The target is phosphonate C-P lyase system protein PhnH from Mycobacterium: MTALRPADSQQIFRAVLEALARPGTPMPLPSEPLRLLAPAITPIMALADSTTGVCVLERPGEHWADKIATATAAPIWPAEMARLVAAVRPVSADEVRGFTRGSAEAPQDAALVSFAVRDVEGGPRRWTLTGPGVRDTTTIAPQGMTVGFVAARAGVVAAYPGGIDVLLVTDDGRIVGLPRTTTITEEN

The starting binder is a nanobody, numbered sequentially along its chain: QVQLQESGGGLVQPGGSLRLSCAASGFTFSDVYMYWVRQAPEKGLEWVSTISRRGDIIYYADSVKGRFTVSRDNAKNTLYLQMNSLKPEDAAQYYCAKESYSPSSSSGAYRGQGTQVTVSS

Predicted starting complex, target first:
């Protein structure tokens, strides 16, 4: 059930890279893995290996951490230390502040965090995105993001090259990237 | 309220052994992954070991593999770390931490207060 086929893993990896290269532009995930996996799990499943600490923020009674551990041999780490995080439950602003942001000497140690969201349009708050990979500006309106996410993230990414990279993964299998270099302005 | 209390630290000579315990309360212990992490003076937190909910999946940092053994007793809500063949580089404050831990909790709920392990001749 849990292991990705190599072709699916490659397609997910490409979607992640493209989503981060073009912030705000939704990229499709391959459909086959989504029959068995929560969508926000798939980027982490595709990227994890035995050398990378993984954390899964999940609801009581869910066992996604077990499934990732079994499928990838990745060690399961605390949220504050993990380089790969899958968030398949609501995440508080304080949890966002706690993800590892790497250091100037090792910015690659920063977390990549995959958040489950219902959709990236039609939400109560509009996010205007600017920065590398964004032509002028682009907008999204996520459904299911915690209030206070944008402010919390802004603090986390303030001291470049440290920060976190974020993926928003929709219920229907699309992925949007918010790399640490993207500026987000939230409108109510 | 989540509480984690580490114990069992102390002073040992190189090559010696210690057994750390972590008493847990305020949550369903058997439903979560548990961790040992450590922090030496002037260093950041270092991951040491992870144990799954049922104790059937276990990971160790390369630096402790073969010398440390993590275990849990879900009936007693207790996590253990058996440390053998201790080296000076193992000297640190040792903490237990629980799965899905959030910094938004008090620092006690995030991980315990820790127990000191000192290794010297």
């Amino acid at each position: 059930m849990t292991a990705l086929r190599p072709a699916d893993s490659q397609q997910i990896f490409r979607a992640v890279l493209e989503a981060l290269a073009r912030p705000g532009t939704p990229m499709p995930l391959p459909s086959e893995p989504l029959r068995l996996l929560a969508p926000a799990i798939t980027p982490i499943m595709a990227l994890a290996d035995s050398t990378t600490g993984v954390c899964v923020l999940e609801r009581p009674g869910e066992h996604w951490a077990d499934k990732i551990a079994t499928a990838t041999a990745a060690p399961i780490w605390p949220a504050e230390m993990a380089r790969l995080v899958a968030a398949v439950r609501p995440v508080s602003a304080d949890e966002v502040r706690g993800f590892t942001r790497g250091s100037a000497e090792a910015p690659q140690d920063a977390a990549l965090v995959s958040f489950a969201v219902r959709d990236v349009e039609g939400g109560p708050r509009r996010w205007t995105l600017t920065g590398p990979g964004v032509r002028d500006t682009t907008t999204i309106a996520p459904q299911g993001m915690t209030v206070g996410f944008v402010a919390a993230r802004a603090g986390v990414v303030a001291a470049y090259p440290g920060g976190i990279d974020v993926l928003l993964v929709t219920d229907d299998g699309r992925i949007v990237g918010l790399p640490r270099t993207t500026t987000i302005t939230e409108e109510n | 309220q989540v509480q984690l209390q580490e114990s069992g630290g102390g002073l040992v000579q190189p090559g010696g052994s210690l057994r750390l315990s972590c008493a847990a309360s305020g949550f369903t212990f058997s439903d979560v992954y548990m961790y040992w992490v450590r922090q030496a003076p002037e260093k950041g937190l270092e991951w040491v070991s992870t144990i799954s909910r049922r104790g059937d999946i276990i990971y160790y940092a390369d630096s402790v593999k073969g010398r440390f053994t993590v275990s849990r007793d879900n009936a007693k809500n207790t996590l253990y770390l058996q440390m053998n063949s201790l080296k000076p580089e193992d000297a640190a404050q040792y903490y237990c931490a629980k799965e899905s831990y959030s910094p938004s909790s008090s620092s006690g709920a995030y991980r315990g207060q820790g127990t000191q392990v000192t290794v010297s001749s």

Every structure here is computed, and every verdict on binding is a prediction from a modeled interface, not a measurement.

True or false: Y33D, in the nanobody's CDR1 loop, makes it a weaker binder of PhnH?

Prediction: True, it is expected to bind more weakly. The binder's Y33 rests against target residues A65, D66 and I76 and hydrogen bonds to D66. With aspartate, no reliable binding pose emerges, plausibly because the ring is gone and a negative charge faces another. The starting design remains the current lead.

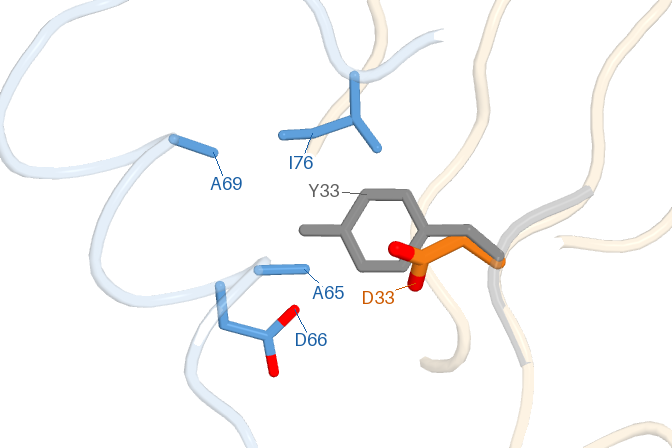
Y33D is overlaid on the earlier pose, with the old side chain gray, the new one orange and target residues A65, D66, A69 and I76 blue. Here and below, any dashes link polar atoms that lie close in one sampled model; some don't hold up in repeat predictions, and the text doesn't count them.

Does the nanobody bind better with T50Y in CDR2?

Prediction: No, its modeled binding is far worse. The binder's small T50 lies against the target's I76 and hydrogen bonds to its backbone. Tyrosine also has a hydroxyl, but carries it at the end of a bulky ring, probably too far out to make that bond. The candidate finds no convincing pose and is dropped.

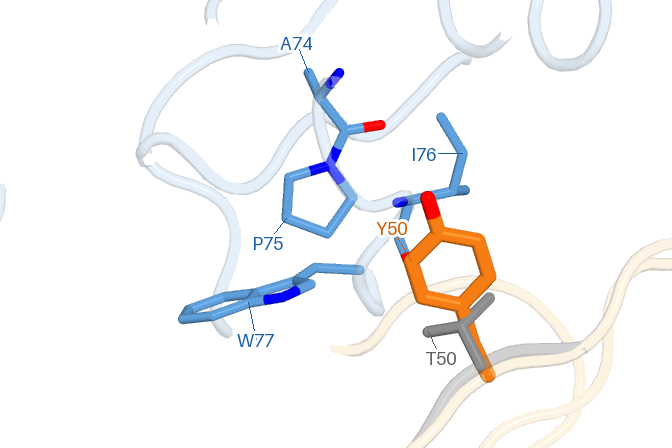
T50Y is overlaid on the earlier pose beside target residues A74, P75, I76 and W77.

Where does Y59L, also in CDR2, stand relative to the current lead?

Prediction: Behind it in computed binding. The binder's Y59 lies along the target's A74, P75 and I76 and hydrogen bonds to the A74 backbone. Leucine is hydrophobic but has neither the flat ring nor the hydroxyl. Either loss could matter, and the new pose is too uncertain to say which.

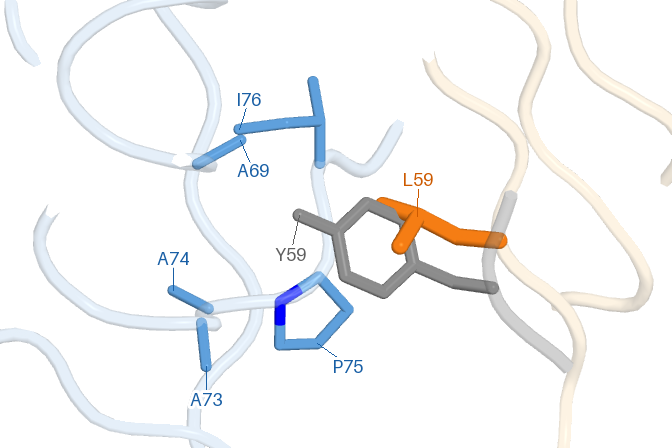
Y59L is shown with target residues A69 and A73 through I76.

How does a candidate with S106G in CDR3 bind compared with the current lead?

Prediction: About equally well in the model. The binder's S106 has no consistent partner, and glycine only grazes the target's D94 and E95. Removing this side chain seems to give up little and add little, so the mutation is not kept.

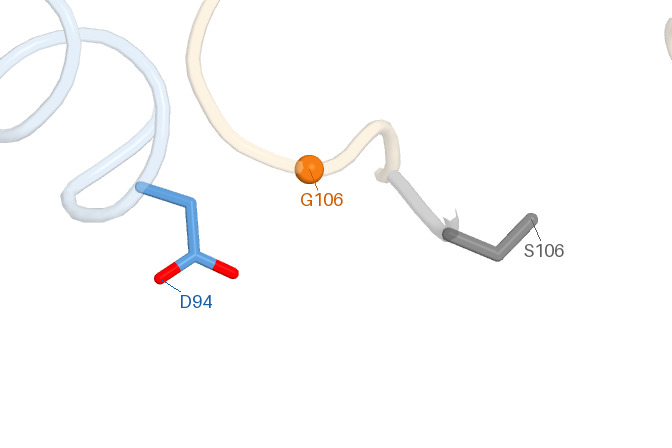
S106G appears near target residue D94, with the old binder overlaid on the new pose.

True or false: Y33F would cost the nanobody some of its binding?

Prediction: True, and the predicted loss is large. Phenylalanine keeps the ring that meets the target's A65, D66 and I76, lacking only the hydroxyl that bonds to D66. Even so, the candidate has no dependable pose. This suggests that a ring alone is insufficient and that the hydrogen bond matters.

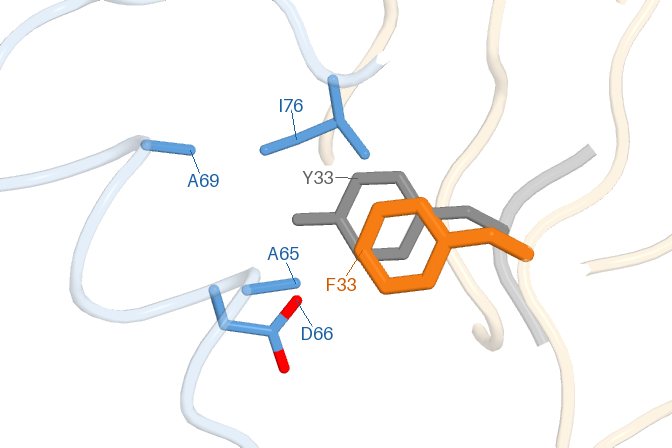
Y33F is shown with target residues A65, D66, A69 and I76.

With P103S in CDR3, would you call the result a stronger or weaker binder?

Prediction: Stronger, according to the model. The binder's P103 only brushes the target's D94 and E95, and serine makes no lasting contact, so the contacts do not explain the gain. Proline restricts the backbone, and replacing it may let the loop settle more comfortably. This candidate becomes the current lead.

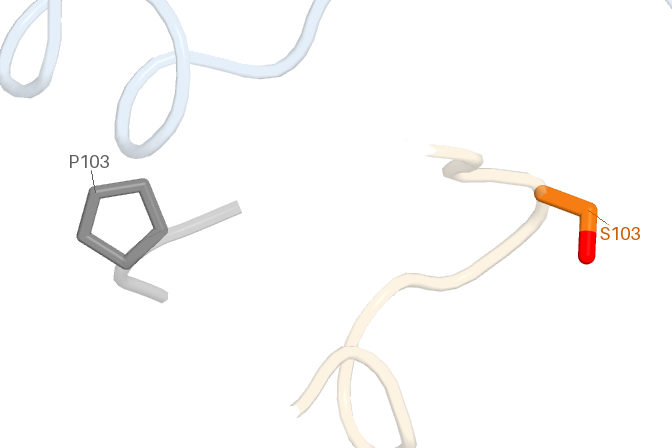
P103S is shown with the old binder overlaid on the new pose and no target residue near enough to draw.

True or false: adding T50V makes the nanobody a weaker binder?

Prediction: True, it is predicted to be far weaker. Valine is close to threonine in size and shape, but has a methyl in place of the hydroxyl. Its side chain cannot hydrogen bond to the backbone of the target's I76, and no clear pose is found. That bond appears to matter more than simply filling the space.

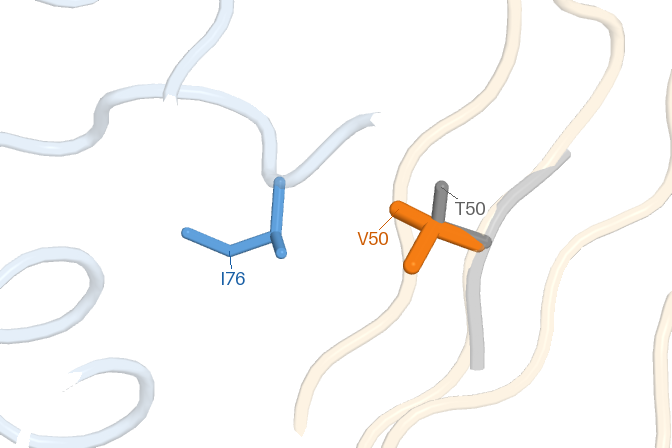
T50V is shown beside target residue I76.

Does the nanobody bind better with Y33L?

Prediction: No, computed binding is much worse. In the current lead, Y33 contacts the target's A65 and I76 and hydrogen bonds to D66. Leucine offers neither an aromatic face nor a hydrogen bond donor, and the model cannot place this candidate with confidence. Hydrophobic bulk alone seems a poor match for the site.

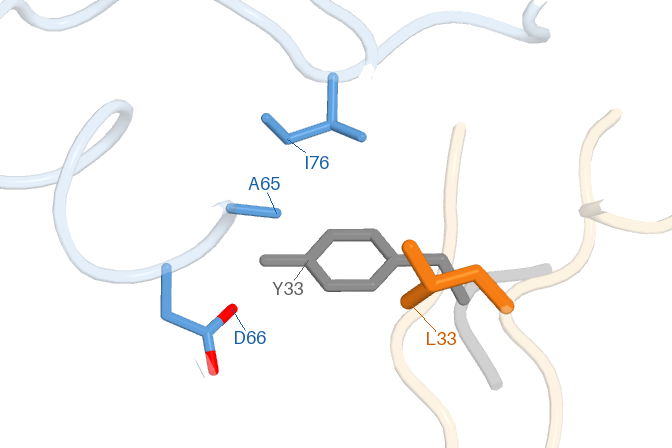
Y33L is shown with target residues A65, D66 and I76.

Where does Y59V stand against the current lead?

Prediction: Behind it, with weaker modeled binding. The binder's tyrosine reaches the target's A74 and P75 and bonds to the A74 backbone, whereas valine keeps only the contact with P75. A short, branched side chain probably covers too little of this target loop.

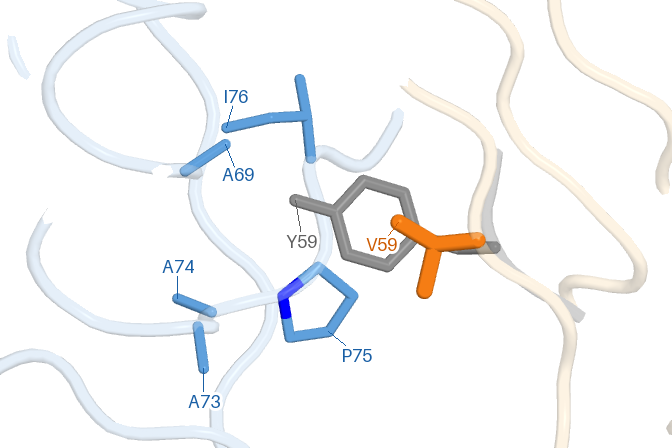
Y59V is shown with target residues A69 and A73 through I76.

How does Y110F, in CDR3, compare with the current lead in binding?

Prediction: It is expected to bind about as well. The binder's Y110 leans on the target's E80, and phenylalanine keeps that contact while also reaching P78. The hydroxyl looks dispensable here, in contrast to the one at binder position 33. The added contact brings no clear benefit, so tyrosine stays.

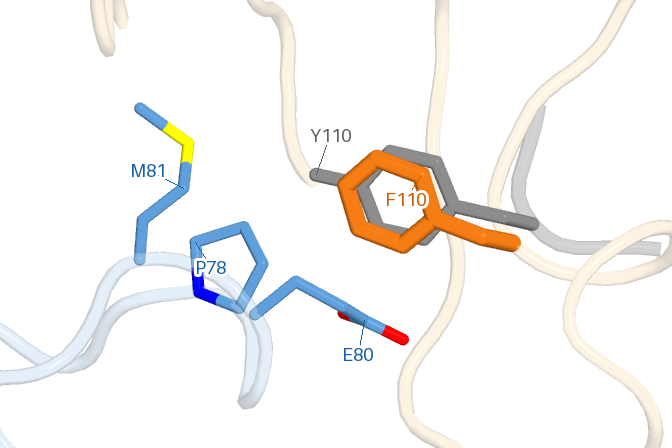
Y110F is shown with target residues P78, E80 and M81.

True or false: E99Q, in CDR3, would cost the nanobody some binding?

Prediction: False, it gains predicted binding. The binder's E99 holds a negative charge close to the target's E58. Glutamine is similar in size but neutral, and lightly touches the target's V56 and E58. Relief of charge repulsion is a likely explanation.

Nearby contacts may help too: the binder's Y101 gains a backbone hydrogen bond to the target's R89, and the binder's S103 now meets the target's V91. E99Q joins P103S in the current lead.

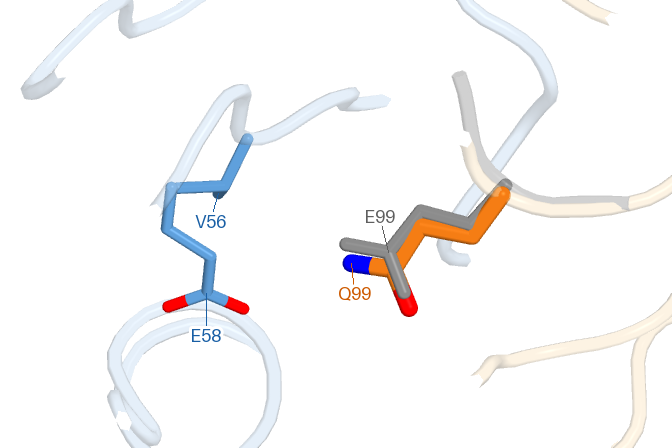
E99Q is shown with target residues V56 and E58.

If T50V is made in this new lead, is the result a stronger or weaker binder?

Prediction: Far weaker in the model, as before. The mutation again removes the hydroxyl that bonds to the backbone of the target's I76, and again leaves no trustworthy pose. The improved CDR3 apparently cannot compensate, so the binder keeps T50.

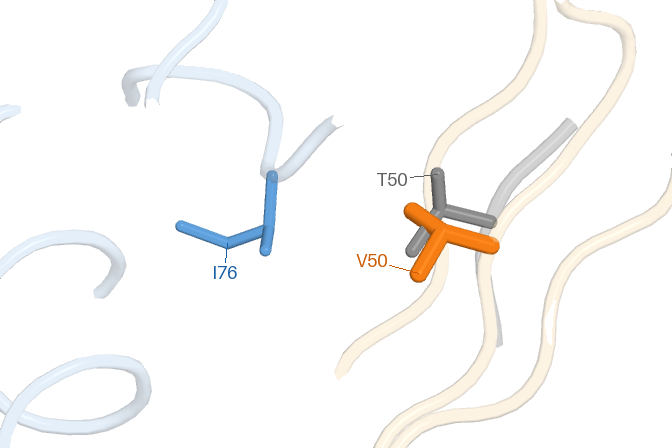
T50V is shown in this candidate next to target residue I76.

True or false: A109H, in CDR3, makes the nanobody a weaker binder?

Prediction: False, its computed binding hardly shifts. The binder's A109 only skims the target's E80, and the larger histidine finds no regular partner. Elsewhere, the binder's Y59 loses contact with the target's I76 at no evident cost. Position 109 seems peripheral, and the mutation is left out.

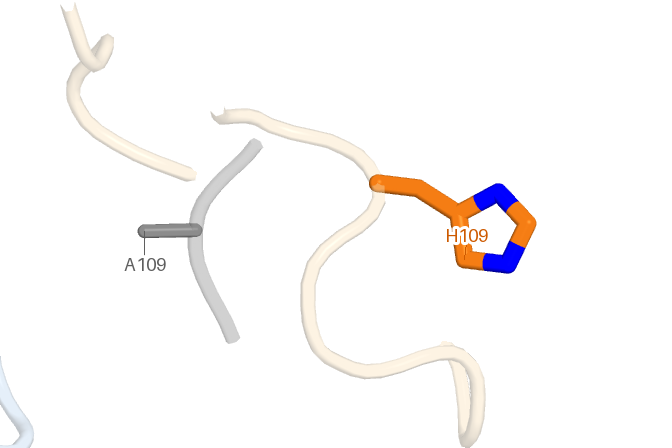
A109H is shown with the old binder overlaid on the new pose and no target residue close enough to include.

Does the nanobody bind better with R53K in CDR2?

Prediction: No, modeled binding is about the same. The binder's R53 forms a salt bridge with the target's D66, while lysine instead hydrogen bonds to the backbone of the target's E62. The binder's Y59 also trades contact with the target's I76 for A69. These exchanges may roughly cancel, and the current lead retains arginine.

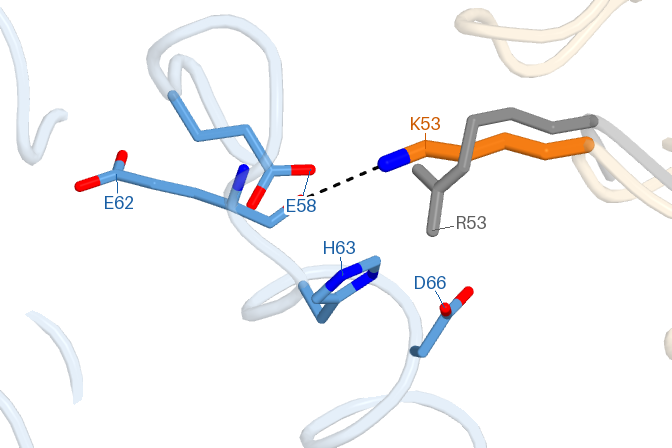
R53K is shown with target residues E58, E62, H63 and D66.

Where does Y33W stand relative to the current lead?

Prediction: Ahead, with stronger predicted binding. Tryptophan preserves tyrosine's contacts with the target's A65 and I76 and still hydrogen bonds to D66, since its ring NH can serve as the donor. Its broader face also presses against the target's D66 and A69, although the binder's Y59 loses contact with the target's A74.

The likely advantage is more aromatic surface with a donor still in place, a combination that aspartate, phenylalanine and leucine all lack. Y33W is carried forward.

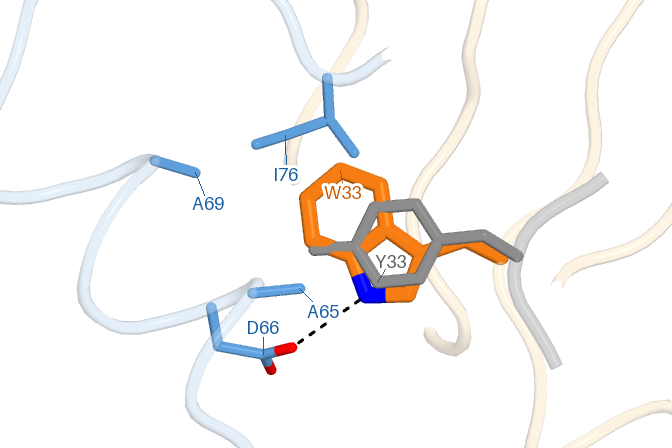
Y33W is shown with target residues A65, D66, A69 and I76.

How does a candidate with Y59W bind compared with the current lead?

Prediction: More weakly, the model suggests. The binder's Y59 now sits against the target's P75 and I76, without its earlier hydrogen bond. Tryptophan contacts the target's A74 and P75 instead, and the binder's I57 loses touch with the target's A69. The larger ring may disturb neighboring packing, and the mutation is dropped.

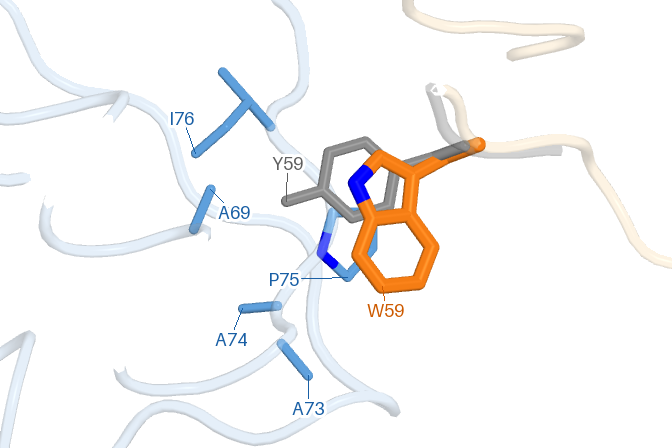
Y59W is shown with target residues A69 and A73 through I76.

True or false: S105Q, in CDR3, would cost the nanobody some binding?

Prediction: False, binding is expected to hold about level. The binder's S105 has only a glancing contact with the target's S92, and glutamine makes no persistent contact despite its longer reach. There seems to be little to lose here, and the current lead is unchanged.

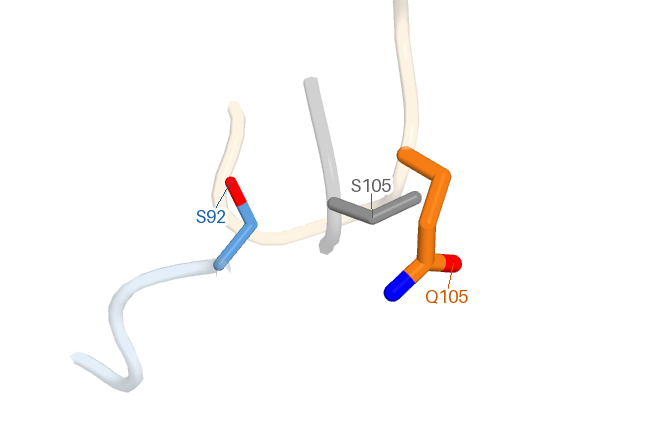
S105Q is shown near target residue S92.

The best design overall carries Y33W, E99Q and P103S: QVQLQESGGGLVQPGGSLRLSCAASGFTFSDVWMYWVRQAPEKGLEWVSTISRRGDIIYYADSVKGRFTVSRDNAKNTLYLQMNSLKPEDAAQYYCAKQSYSSSSSSGAYRGQGTQVTVSS

It is predicted to bind far better than the starting nanobody, and its interface is modeled with confidence.

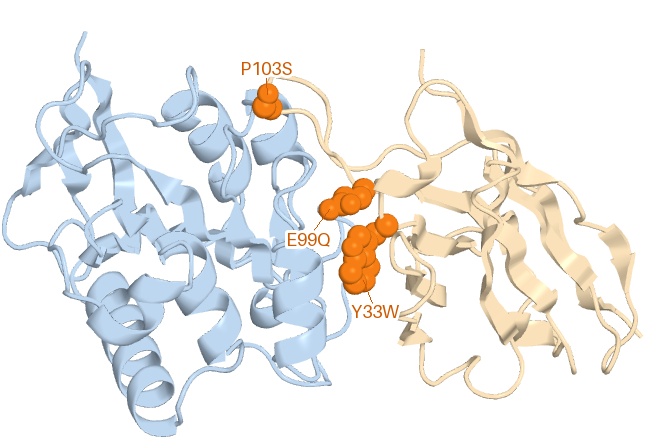
The final complex shows the target in pale blue and the binder in pale orange, with the side chains changed by Y33W, E99Q and P103S as orange spheres.

The predictions favor a binder that covers the target's P75 to M81 stretch and the nearby helix bearing A65, D66 and A69. At binder position 33, that means an aromatic side chain able to donate a hydrogen bond to the target's D66, with tryptophan the best of those tried. Position 50 favors threonine, whose compact side chain bonds to the backbone of the target's I76. Position 59 favors tyrosine over both smaller aliphatic residues and the larger tryptophan.

The binder's Y35, L45, W47 and I57 add hydrophobic contacts in the model, though no mutation tests their importance. Position 53 accepts either arginine or lysine. In CDR3, the predictions favor serine over proline at 103 and neutral glutamine at 99, which hydrogen bonds to the target's E58 in the final complex. Beside it, the binder's Y101 meets the target's P60, and the binder's S102 makes a backbone hydrogen bond to the target's R89. The mutations tried at binder positions 105, 106, 109 and 110 make little difference.

The changes to avoid in the binder, by these predictions, are removing the hydrogen bonding groups at 33 or 50, adding bulk at 50 or 59, shrinking 59, and placing a negative charge opposite the target's E58 or D66.